# An antibody Fv against an alphaproteobacterial membrane protein

The target is a membrane protein from Alphaproteobacteria: MVAHGNQRNKWRREAFIEAYGPGRFTIGDRVINGALLVLPDRWIPLDVAKFDHLDEDILTAIKPLMDGLDILLIGTGASMALIPGYVREWALAAHMSMDPMDSGAAARTFNVLLSEERRVAALLFPV

The starting Fv, numbered sequentially along each chain: VH: EVQLVESGGGLVQPGGSLRLSCAASGYISENAWMHWVRQAPGKGLEWVGMIDPYDGDTRFNPNFKDRFTISADTSKNTAYLQMNSLRAEDTAVYYCATDRGSLQFLYYWGQGTLVTVSS VL: DIQMTQSPSSLSASVGDRVTITCKSSQSIYYSEYKSNLLAWYQQKPGKAPKLLIYWAKNLKSGVPSRFSGSGSGTDFTLTISSLQPEDFATYYCQQSYDTPWTFGQGTKVEIK

Predicted structure:
Amino acid sequence: MVAHGNQRNKWRREAFIEAYGPGRFTIGDRVINGALLVLPDRWIPLDVAKFDHLDEDILTAIKPLMDGLDILLIGTGASMALIPGYVREWALAAHMSMDPMDSGAAARTFNVLLSEERRVAALLFPV
Amino acid sequence: EVQLVESGGGLVQPGGSLRLSCAASGYISENAWMHWVRQAPGKGLEWVGMIDPYDGDTRFNPNFKDRFTISADTSKNTAYLQMNSLRAEDTAVYYCATDRGSLQFLYYWGQGTLVTVSS
Amino acid sequence: DIQMTQSPSSLSASVGDRVTITCKSSQSIYYSEYKSNLLAWYQQKPGKAPKLLIYWAKNLKSGVPSRFSGSGSGTDFTLTISSLQPEDFATYYCQQSYDTPWTFGQGTKVEIK
């Protein structure tokens, strides 16, 4: 299958998260400042500064991208945060197994699951 | 909360130049493209162009490419629209707007700044 | 360039009426990377900036009343206001973001009858 896009389209192999630090992630040859949705074959930068600022519009926009996936990792920042009810309800409606953790753990877990060819996405918020 | 404020509008003679600014308050991701959209009096909306503040990549409506340039200064959370060789038909309200990252819809809008090109 | 054609150009309606505005693109705007049609609807009142109502054809922006809805796919799209309210008298624009230049429909003015 060939991915098509206007701004950022990468094959699955380029979705590996190579590094992270305060306010940023490194994926492919690009440093991303801010939040990311990472899929098996691409990533989508989001303008959300931290997990507490996640809103329903972002979740609604990414819901179609969950089709065909089983696991959503949520990296909530420097430490694991509690998941609000609206996020939990959203994941249930999207038929996703949701696993919250700190963002470093989420990035590492995503890479492992991706290498095992699991149907995983990661919603990552910077530390 | 994100707020966008345009400035730099005013009266300018045909053939003149003007630089508009769009200052953002609140968080703006380097991956949130900044857009300019204009509206001539009594007319519809027209997309002018956009810039990716991360690397300065720009895309333009072909009608403006040779006369307008878009730049950004991420340290000031500000985008700029440089307009040269202005014509009477460039009279419009100029809006800035931003995406929610790279989702490709205009979520946040400024209030606009009026540019009048008249002798 | 992708041309966006709205219909009608204007309409008159009463409070409580169901209003339907159509938007047709000159080619498909379905974007496989986002599994969505990249069409937005905006509302604009005189002297004000446009505001987003609907993104990706059918998703209601948070805070927008549920009487607004969007539908359609490929090239044919519809904005529906199920029961028109006094504050809904405005001009509505569709817009595609599938390919540059991004383009708007010419607008539909909804006026009080």
């Amino acid at each position: 299958m060939v991915a098509h896009g206007n701004q950022r389209n990468k094959w699955r192999r380029e979705a590996f998260i190579e590094a992270y630090g305060p306010g940023r992630f490194t994926i492919g040859d690009r440093v991303i400042n801010g939040a990311l949705l990472v899929l098996p074959d691409r990533w989508i930068p989001l303008d959300v500064a931290k997990f507490d600022h996640l809103d329903e519009d972002i979740l609604t926009a990414i819901k179609p991208l969950m089709d065909g996936l089983d696991i959503l990792l949520i990296g909530t920042g420097a430490s694991m945060a509690l998941i609000p009810g609206y996020v939990r309800e959203w994941a249930l409606a999207a038929h996703m197994s949701m696993d919250p953790m700190d963002s470093g753990a989420a990035a590492r877990t995503f890479n492992v699951l991706l290498s095992e060819e699991r149907r995983v996405a990661a919603l990552l918020f910077p530390v | 909360e994100v707020q966008l404020v345009e400035s730099g509008g005013g009266l300018v003679q045909p053939g003149g130049s003007l630089r508009l600014s769009c200052a953002a308050s609140g968080y703006i991701s380097e991956n949130a493209w900044m857009h300019w959209v204009r509206q001539a009096p009594g007319k519809g909306l027209e997309w002018v162009g956009m810039i990716d503040p991360y690397d300065g990549d720009t895309r333009f409506n072909p009608n403006f490419k040779d006369r307008f340039t878009i730049s950004a200064d991420t340290s000031k959370n500000t985008a700029y629209l440089q307009m040269n060789s202005l014509r009477a038909e460039d009279t419009a309200v100029y809006y800035c707007a931003t995406d929610r990252g790279s989702l490709q819809f205009l979520y946040y809008w400024g209030q606009g700044t009026l540019v009048t090109v008249s002798s | 360039d992708i041309q966006m054609t709205q219909s009608p150009s204007s309409l008159s309606a009463s409070v409580g009426d169901r209003v339907t505005i159509t938007c047709k693109s000159s080619q498909s705007i379905y974007y496989s990377e986002y599994k969505s049609n990249l069409l937005a609807w905006y509302q604009q009142k005189p002297g004000k900036a446009p505001k987003l109502l609907i993104y990706w054809a059918k998703n209601l922006k948070s805070g927008v009343p549920s009487r607004f809805s969007g539908s359609g796919s490929g090239t044919d799209f519809t904005l529906t206001i199920s029961s028109l309210q006094p504050e809904d008298f405005a001009t509505y624009y569709c817009q595609q973001s599938y390919d540059t230049p991004w383009t708007f429909g010419q607008g539909t003015k909804v006026e009080i009858k």

All structures and outcomes here are computed rather than measured, and real binding may differ.

## The first loop of each chain

Round 1 combines heavy-chain E30K with light-chain Y31Q. The glutamate hydrogen-bonds to target Asn33, and the tyrosine rests on target Gly5. The variant is predicted to be affinity-enhancing and becomes the best design so far. The new lysine lies against target Asn33 and the glutamine against target Arg8, while heavy-chain Arg100 loses its salt bridge to target Asp47. Neither change can be credited alone.

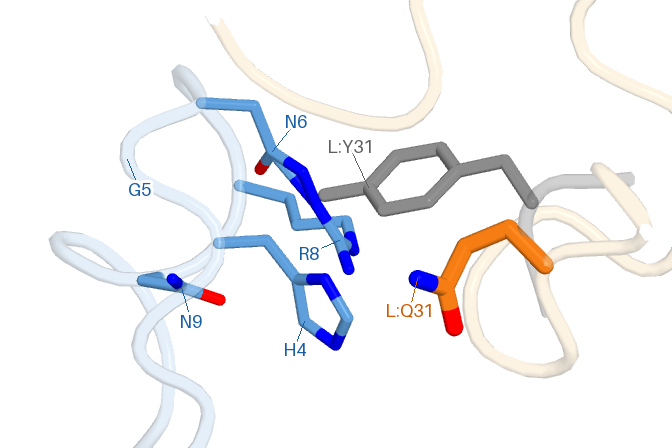
Light-chain Y31Q, with the old side chain gray, the new one orange, and target residues including Gly5 and Arg8 blue. Here and below, any dashes link polar atoms that lie close in one sampled model; a bond that most other predictions lack is treated as absent in the text.

Round 2 makes heavy-chain Y27M, the heavy-chain reversion K30E, and light-chain Y34M. The outgoing residues touch, respectively, target Asp47, Asn33, and both Arg8 and Ile44. With these changes in place, predicted binding rises, and all are carried forward. Light-chain Met34 meets target Leu65, a plausible partner for a flexible, nonpolar side chain. Heavy-chain Met27 only grazes target Asp47, but heavy-chain Glu30 recovers its hydrogen bond and Arg100 its salt bridge, which may also help.

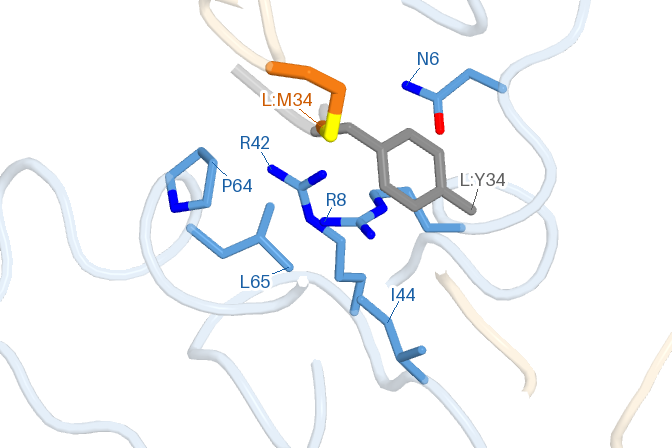
Light-chain Y34M near target Arg8, Ile44 and Leu65.

## The helix around target Asp57 and its surroundings

Round 3 introduces heavy-chain Y54R, D57E and L103Q. The tyrosine bonds to the backbone of target Val31, the aspartate pairs with target Lys10, and the leucine sits on target Ala61. Provided these changes are present, the binder's hold is expected to loosen greatly. No reliable bound arrangement emerges. Placing a polar amide on a nonpolar part of the helix is one possible cost.

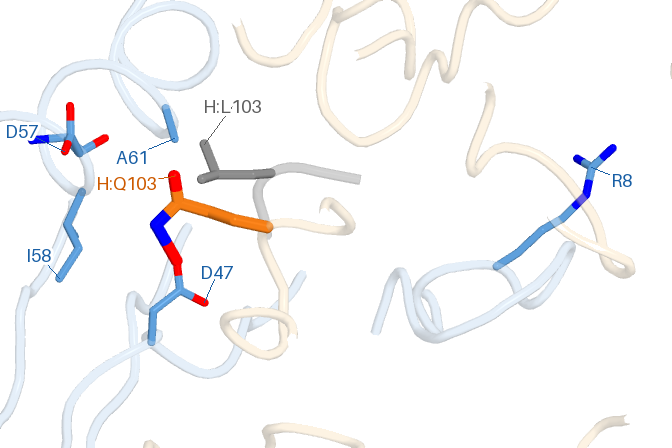
Heavy-chain L103Q near target Ile58 and Ala61.

Round 4 tries light-chain S62Q and W102Q. The serine's backbone hydrogen-bonds to target Asp57, while the tryptophan has no consistent target contact. The variant is modelled as strongly affinity-lowering, and its placement is uncertain. Contacts do not explain the loss, though a tryptophan here may support the pairing of the two antibody chains.

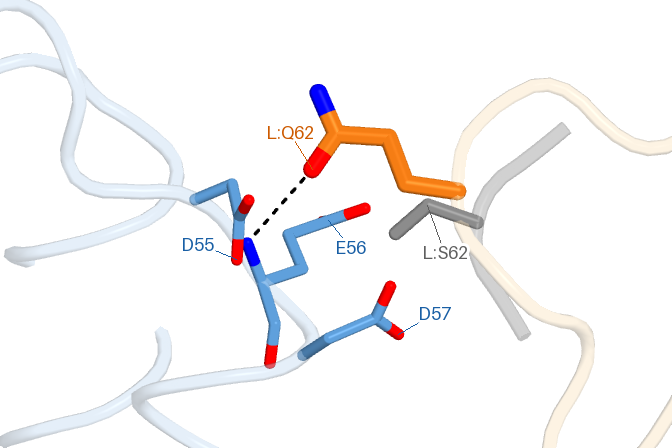
Light-chain S62Q beside target Asp55, Glu56 and Asp57.

Round 5 combines heavy-chain M27Y and W33E with light-chain E33Q. The methionine brushes target Asp47, the glutamate brushes target Arg42, and the tryptophan has no regular partner. With these in place, predicted binding falls. Heavy-chain Tyr27 reaches target His53, heavy-chain Glu33 pairs with target Arg8, and light-chain Gln33 bonds to target Trp11. These gains may not repay the lost links from heavy-chain Arg100 to target Asp47 and from light-chain Met34 to target Leu65.

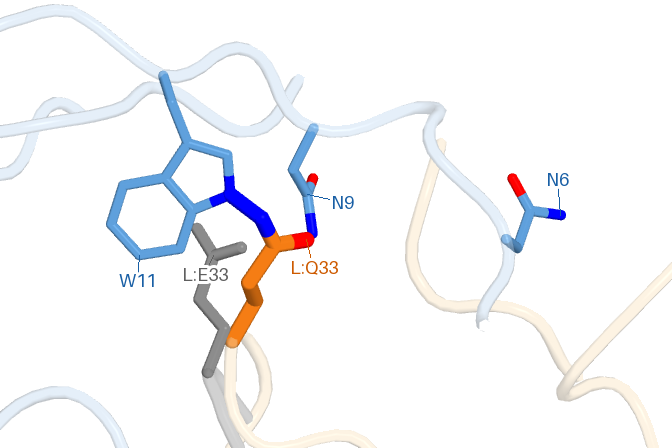
Light-chain E33Q near target Asn9 and Trp11, with the old binder laid onto the new pose.

Round 6 makes heavy-chain W33Q and Q104N and light-chain Y55R. The tryptophan lacks a steady contact and the glutamine skims target Arg8, whereas the framework tyrosine bonds to target Asp57 and lies against it and Thr60. With this set present, the modelled hold loosens sharply, leaving no dependable pose. Arginine could in principle pair with aspartate, but it may be a poor substitute for a ring that both packs and hydrogen-bonds. The other changes may share the cost.

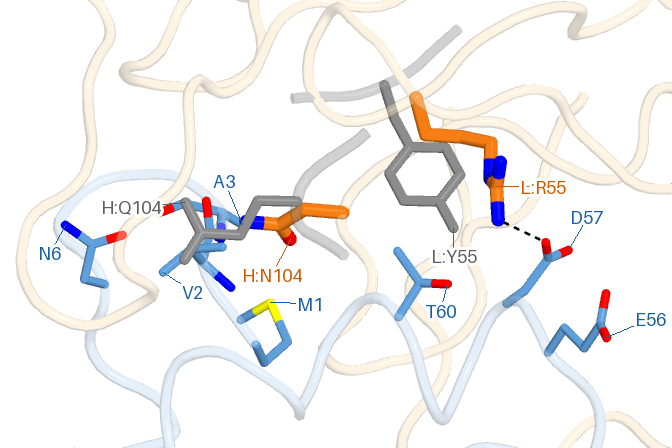
Light-chain Y55R and heavy-chain Q104N with target Asn6, Asp57 and Thr60.

## The third heavy-chain loop

Round 7 pairs heavy-chain Q104G and Y107K. The glutamine lightly touches target Arg8, and the tyrosine lies against target Asp57 and bonds to it. The variant is predicted to be strongly affinity-lowering. Its new contacts cannot be assigned with confidence. As round 6 also replaces this glutamine, it may help shape the loop, although neither round isolates it.

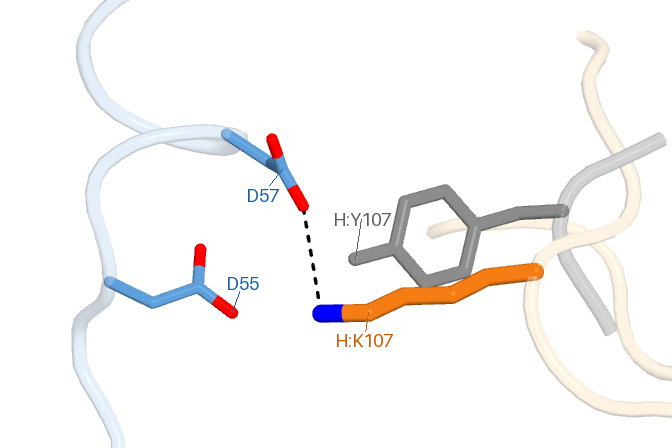
Heavy-chain Y107K beside target Asp55 and Asp57.

Round 8 introduces heavy-chain D99I and G101M. Both old residues graze target Asp47, and the glycine also target Pro45. With the pair in place, computed binding falls. The isoleucine hardly reaches target Asn6, while the methionine settles against target Leu46, Ile58 and Ala61. The binder shifts, however, parting heavy-chain Asn31 from target Leu46 and light-chain Met34 from target Leu65. The added bulk seems to gain local packing at the expense of the wider fit.

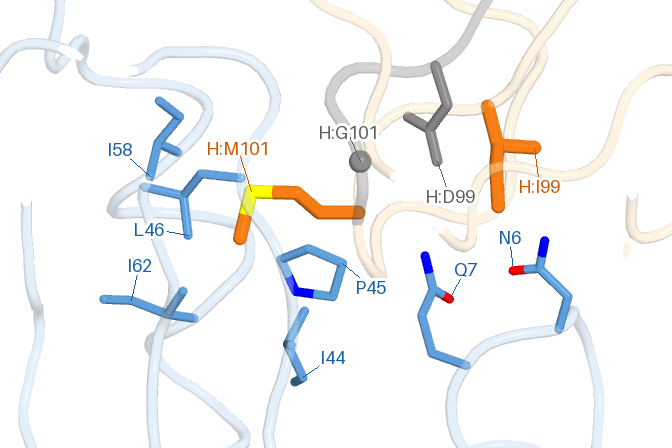
Heavy-chain G101M and D99I with target Asn6, Leu46 and Ile58.

## The light-chain loops

Round 9 tests light-chain K35R and L60Y, at sites in faint contact with target Asp67 and Asp57, respectively. Provided both are present, the hold is expected to loosen. The arginine gains a salt bridge to target Asp67 and packing against target Pro64, while the new tyrosine stays peripheral. Elsewhere, heavy-chain Leu103 leaves target Ala61 and light-chain Tyr55 leaves target Asp57, suggesting that these contacts outweigh the new charge pair.

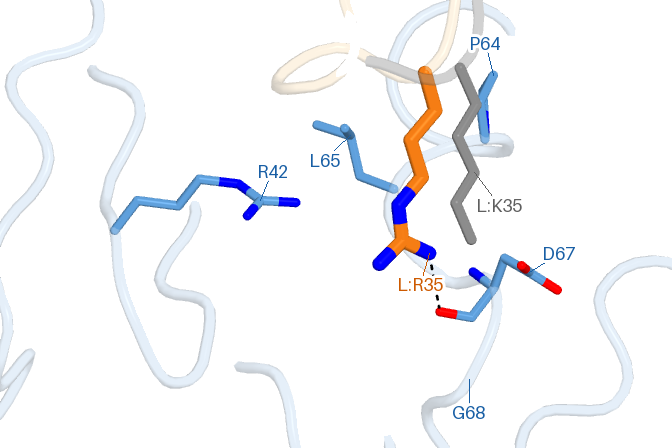
Light-chain K35R near target Pro64 and Asp67, with the old binder laid onto the new pose.

Round 10 makes light-chain Q31A and L60R. In the best design so far, the glutamine has no persistent contact and the leucine just reaches target Asp57. The variant is modelled as affinity-preserving and is not adopted. The alanine touches target Arg8, which also pairs with light-chain Glu33, and the new arginine remains marginal. Both sites appear to allow some variation.

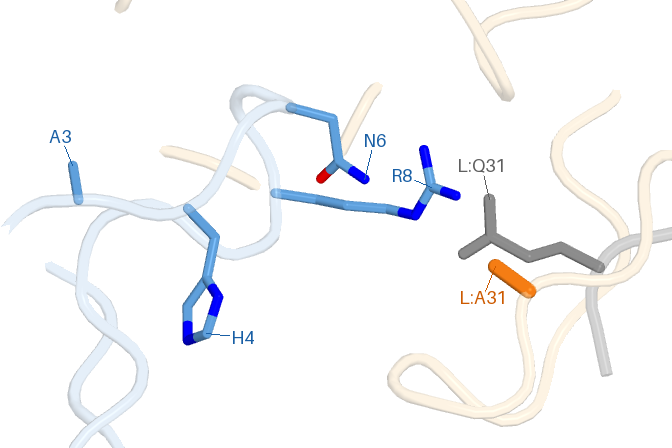
Light-chain Q31A near target Asn6 and Arg8.

## Around target Pro45 and the amino-terminal loop

Round 11 combines heavy-chain N31Y with light-chain S97Q. The asparagine bonds to the backbone of target Asn33 and Leu46 and nestles against target Pro45 and Leu46; the serine has no regular contact. With these changes in place, predicted binding falls steeply. The tyrosine contacts target Arg8, Ile32, Asn33 and Pro45 but misses Leu46, and the glutamine brushes target Asn6. A small amide probably bridges the two backbone segments better than a ring does.

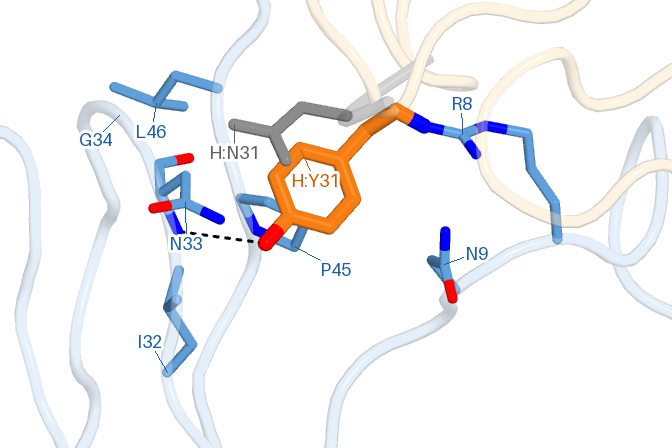
Heavy-chain N31Y among target Ile32, Asn33, Pro45 and Leu46.

Round 12 tries heavy-chain G101T and light-chain S62N. The glycine skims target Pro45 and Asp47, and the serine's backbone bonds to target Asp57. With both present, the modelled hold loosens greatly. The asparagine keeps that bond, and the threonine's backbone bonds to target Arg8. As in round 8, the binder shifts and loses packing against target Leu46 and Leu65, suggesting little room for a side chain at heavy-chain position 101.

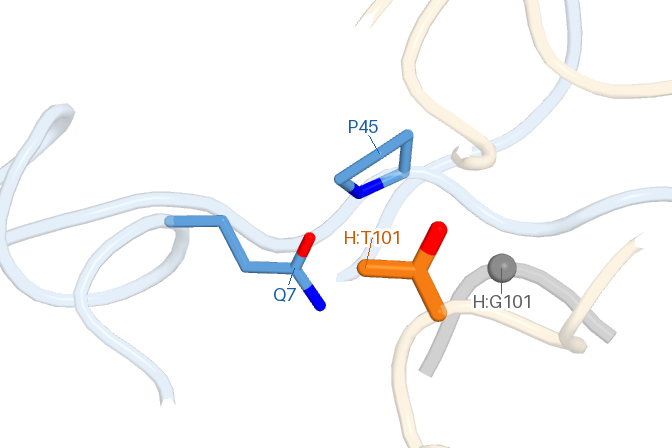
Heavy-chain G101T near target Gln7 and Pro45.

Round 13 makes heavy-chain W33T with light-chain L60M and K61R. The tryptophan has no steady partner, and the other two graze target Asp57. The variant is predicted to be affinity-lowering. The replacements touch just as little, yet heavy-chain Glu30 loses its bond to target Asn33, and target Asp47 trades heavy-chain Arg100 for heavy-chain Ser29 and Ala32. Round 5 shows the same trade, so the tryptophan may brace neighbouring loops.

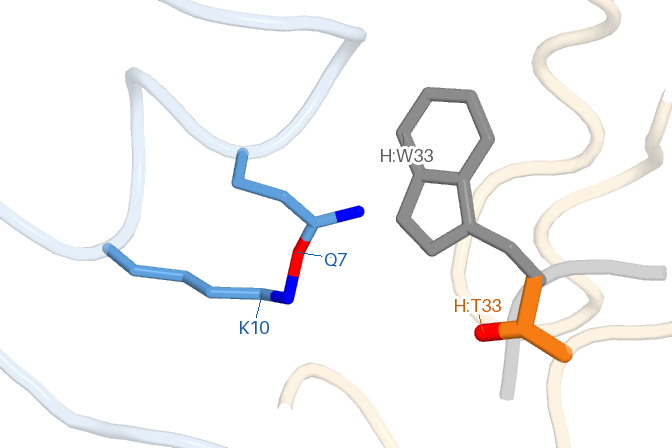
Heavy-chain W33T near target Gln7 and Lys10.

## The third loop of each chain

Round 14 introduces heavy-chain D57Y and R100Y. The aspartate pairs with target Lys10, while the arginine bridges target Asp47 and Asp55 and leans on target Ile58. With the tyrosines in place, computed binding drops sharply, and no trustworthy pose remains. Neutral rings cannot form those salt bridges, a likely source of the loss.

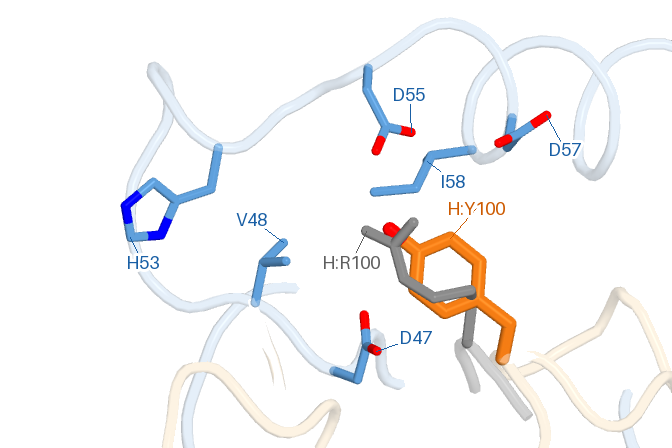
Heavy-chain R100Y near target Asp47, Asp55 and Ile58, with the variant laid onto the earlier design's pose.

Round 15 pairs heavy-chain L103V with light-chain Y98F. The leucine rests on target Ala61, and the tyrosine has no consistent contact. Provided both changes are present, the hold is expected to loosen greatly. The bound arrangement is again uncertain. Valine may be too short to reach the helix, although the missing tyrosine hydroxyl could also matter.

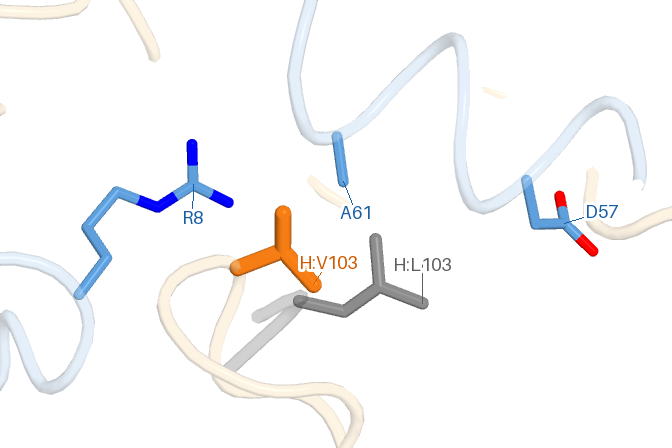
Heavy-chain L103V near target Asp57 and Ala61, with the variant laid onto the earlier design's pose.

Round 16 makes heavy-chain S102G and Y107K. The serine grazes target Arg8 and Ile44, and the tyrosine packs and bonds with target Asp57. The variant is predicted to be affinity-enhancing and becomes the best design so far. The glycine restores a backbone-to-backbone hydrogen bond with target Pro45 seen in the starting design, perhaps by freeing the loop, and the lysine forms a salt bridge with target Asp55. The same lysine appears in round 7, so its companion change probably decides the difference.

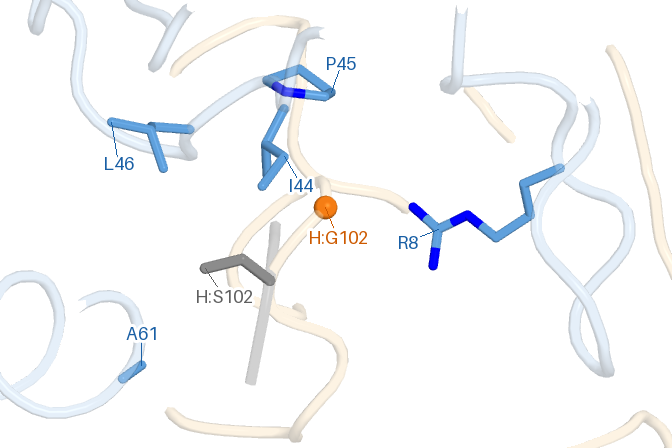
Heavy-chain S102G near target Arg8, Ile44 and Pro45.

Round 17 tests light-chain S97N and D99Y. The serine has no regular partner, and the aspartate brushes target Gly5 and Asn6. With these in place, predicted binding stays about level, and they are not carried forward. Neither new residue engages the target consistently, which may explain the lack of effect.

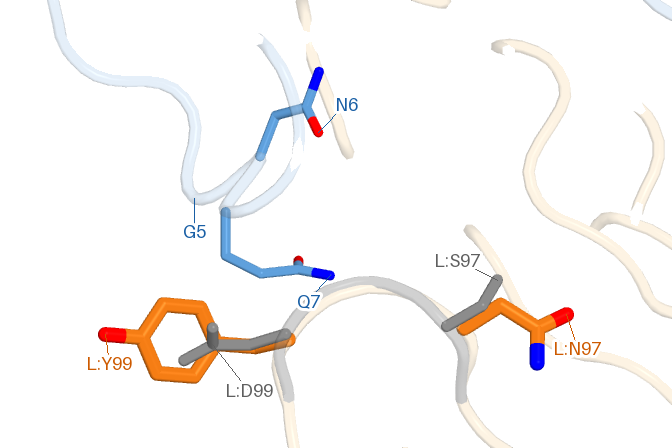
Light-chain D99Y and S97N near target Gly5, Asn6 and Gln7.

## The interface as a whole

The best design overall comes from round 16 and is predicted to bind far better than the start, with a confidently modelled interface. It carries heavy-chain Y27M, S102G and Y107K and light-chain Y31Q and Y34M.

Its sequence: VH: EVQLVESGGGLVQPGGSLRLSCAASGMISENAWMHWVRQAPGKGLEWVGMIDPYDGDTRFNPNFKDRFTISADTSKNTAYLQMNSLRAEDTAVYYCATDRGGLQFLKYWGQGTLVTVSS VL: DIQMTQSPSSLSASVGDRVTITCKSSQSIYQSEMKSNLLAWYQQKPGKAPKLLIYWAKNLKSGVPSRFSGSGSGTDFTLTISSLQPEDFATYYCQQSYDTPWTFGQGTKVEIK

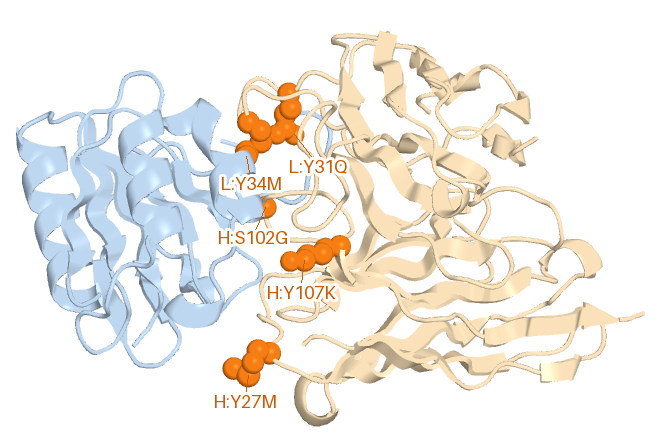
The final complex, with the target pale blue, the binder pale orange, and side chains that differ from the start as orange spheres.

The predictions favor positive charge facing target Asp47 and Asp55, supplied by heavy-chain Arg100 and Lys107. They favor nonpolar side chains with sufficient reach nearby: heavy-chain Leu103 against target Leu46, Ile58, Ala61 and Ile62, and light-chain Met34 against target Ile44 and Leu65. Hydrogen bonds complete the fit, from the small amide of heavy-chain Asn31 to the backbone of target Leu46, from the backbone of heavy-chain Gly102 to target Pro45, and from the aromatic light-chain Tyr55 to target Asp57.

Because the changes come in groups, lessons about single positions remain inferences. The predictions favor keeping heavy-chain Trp33, Gly101 and Gln104, despite their modest direct contacts. They argue against bulk at heavy-chain positions 31 and 101, a neutral residue at 100, and a shorter or polar one at 103. New salt bridges are also best avoided when they cost the established contacts with target Asp47, Asp57 or Ala61.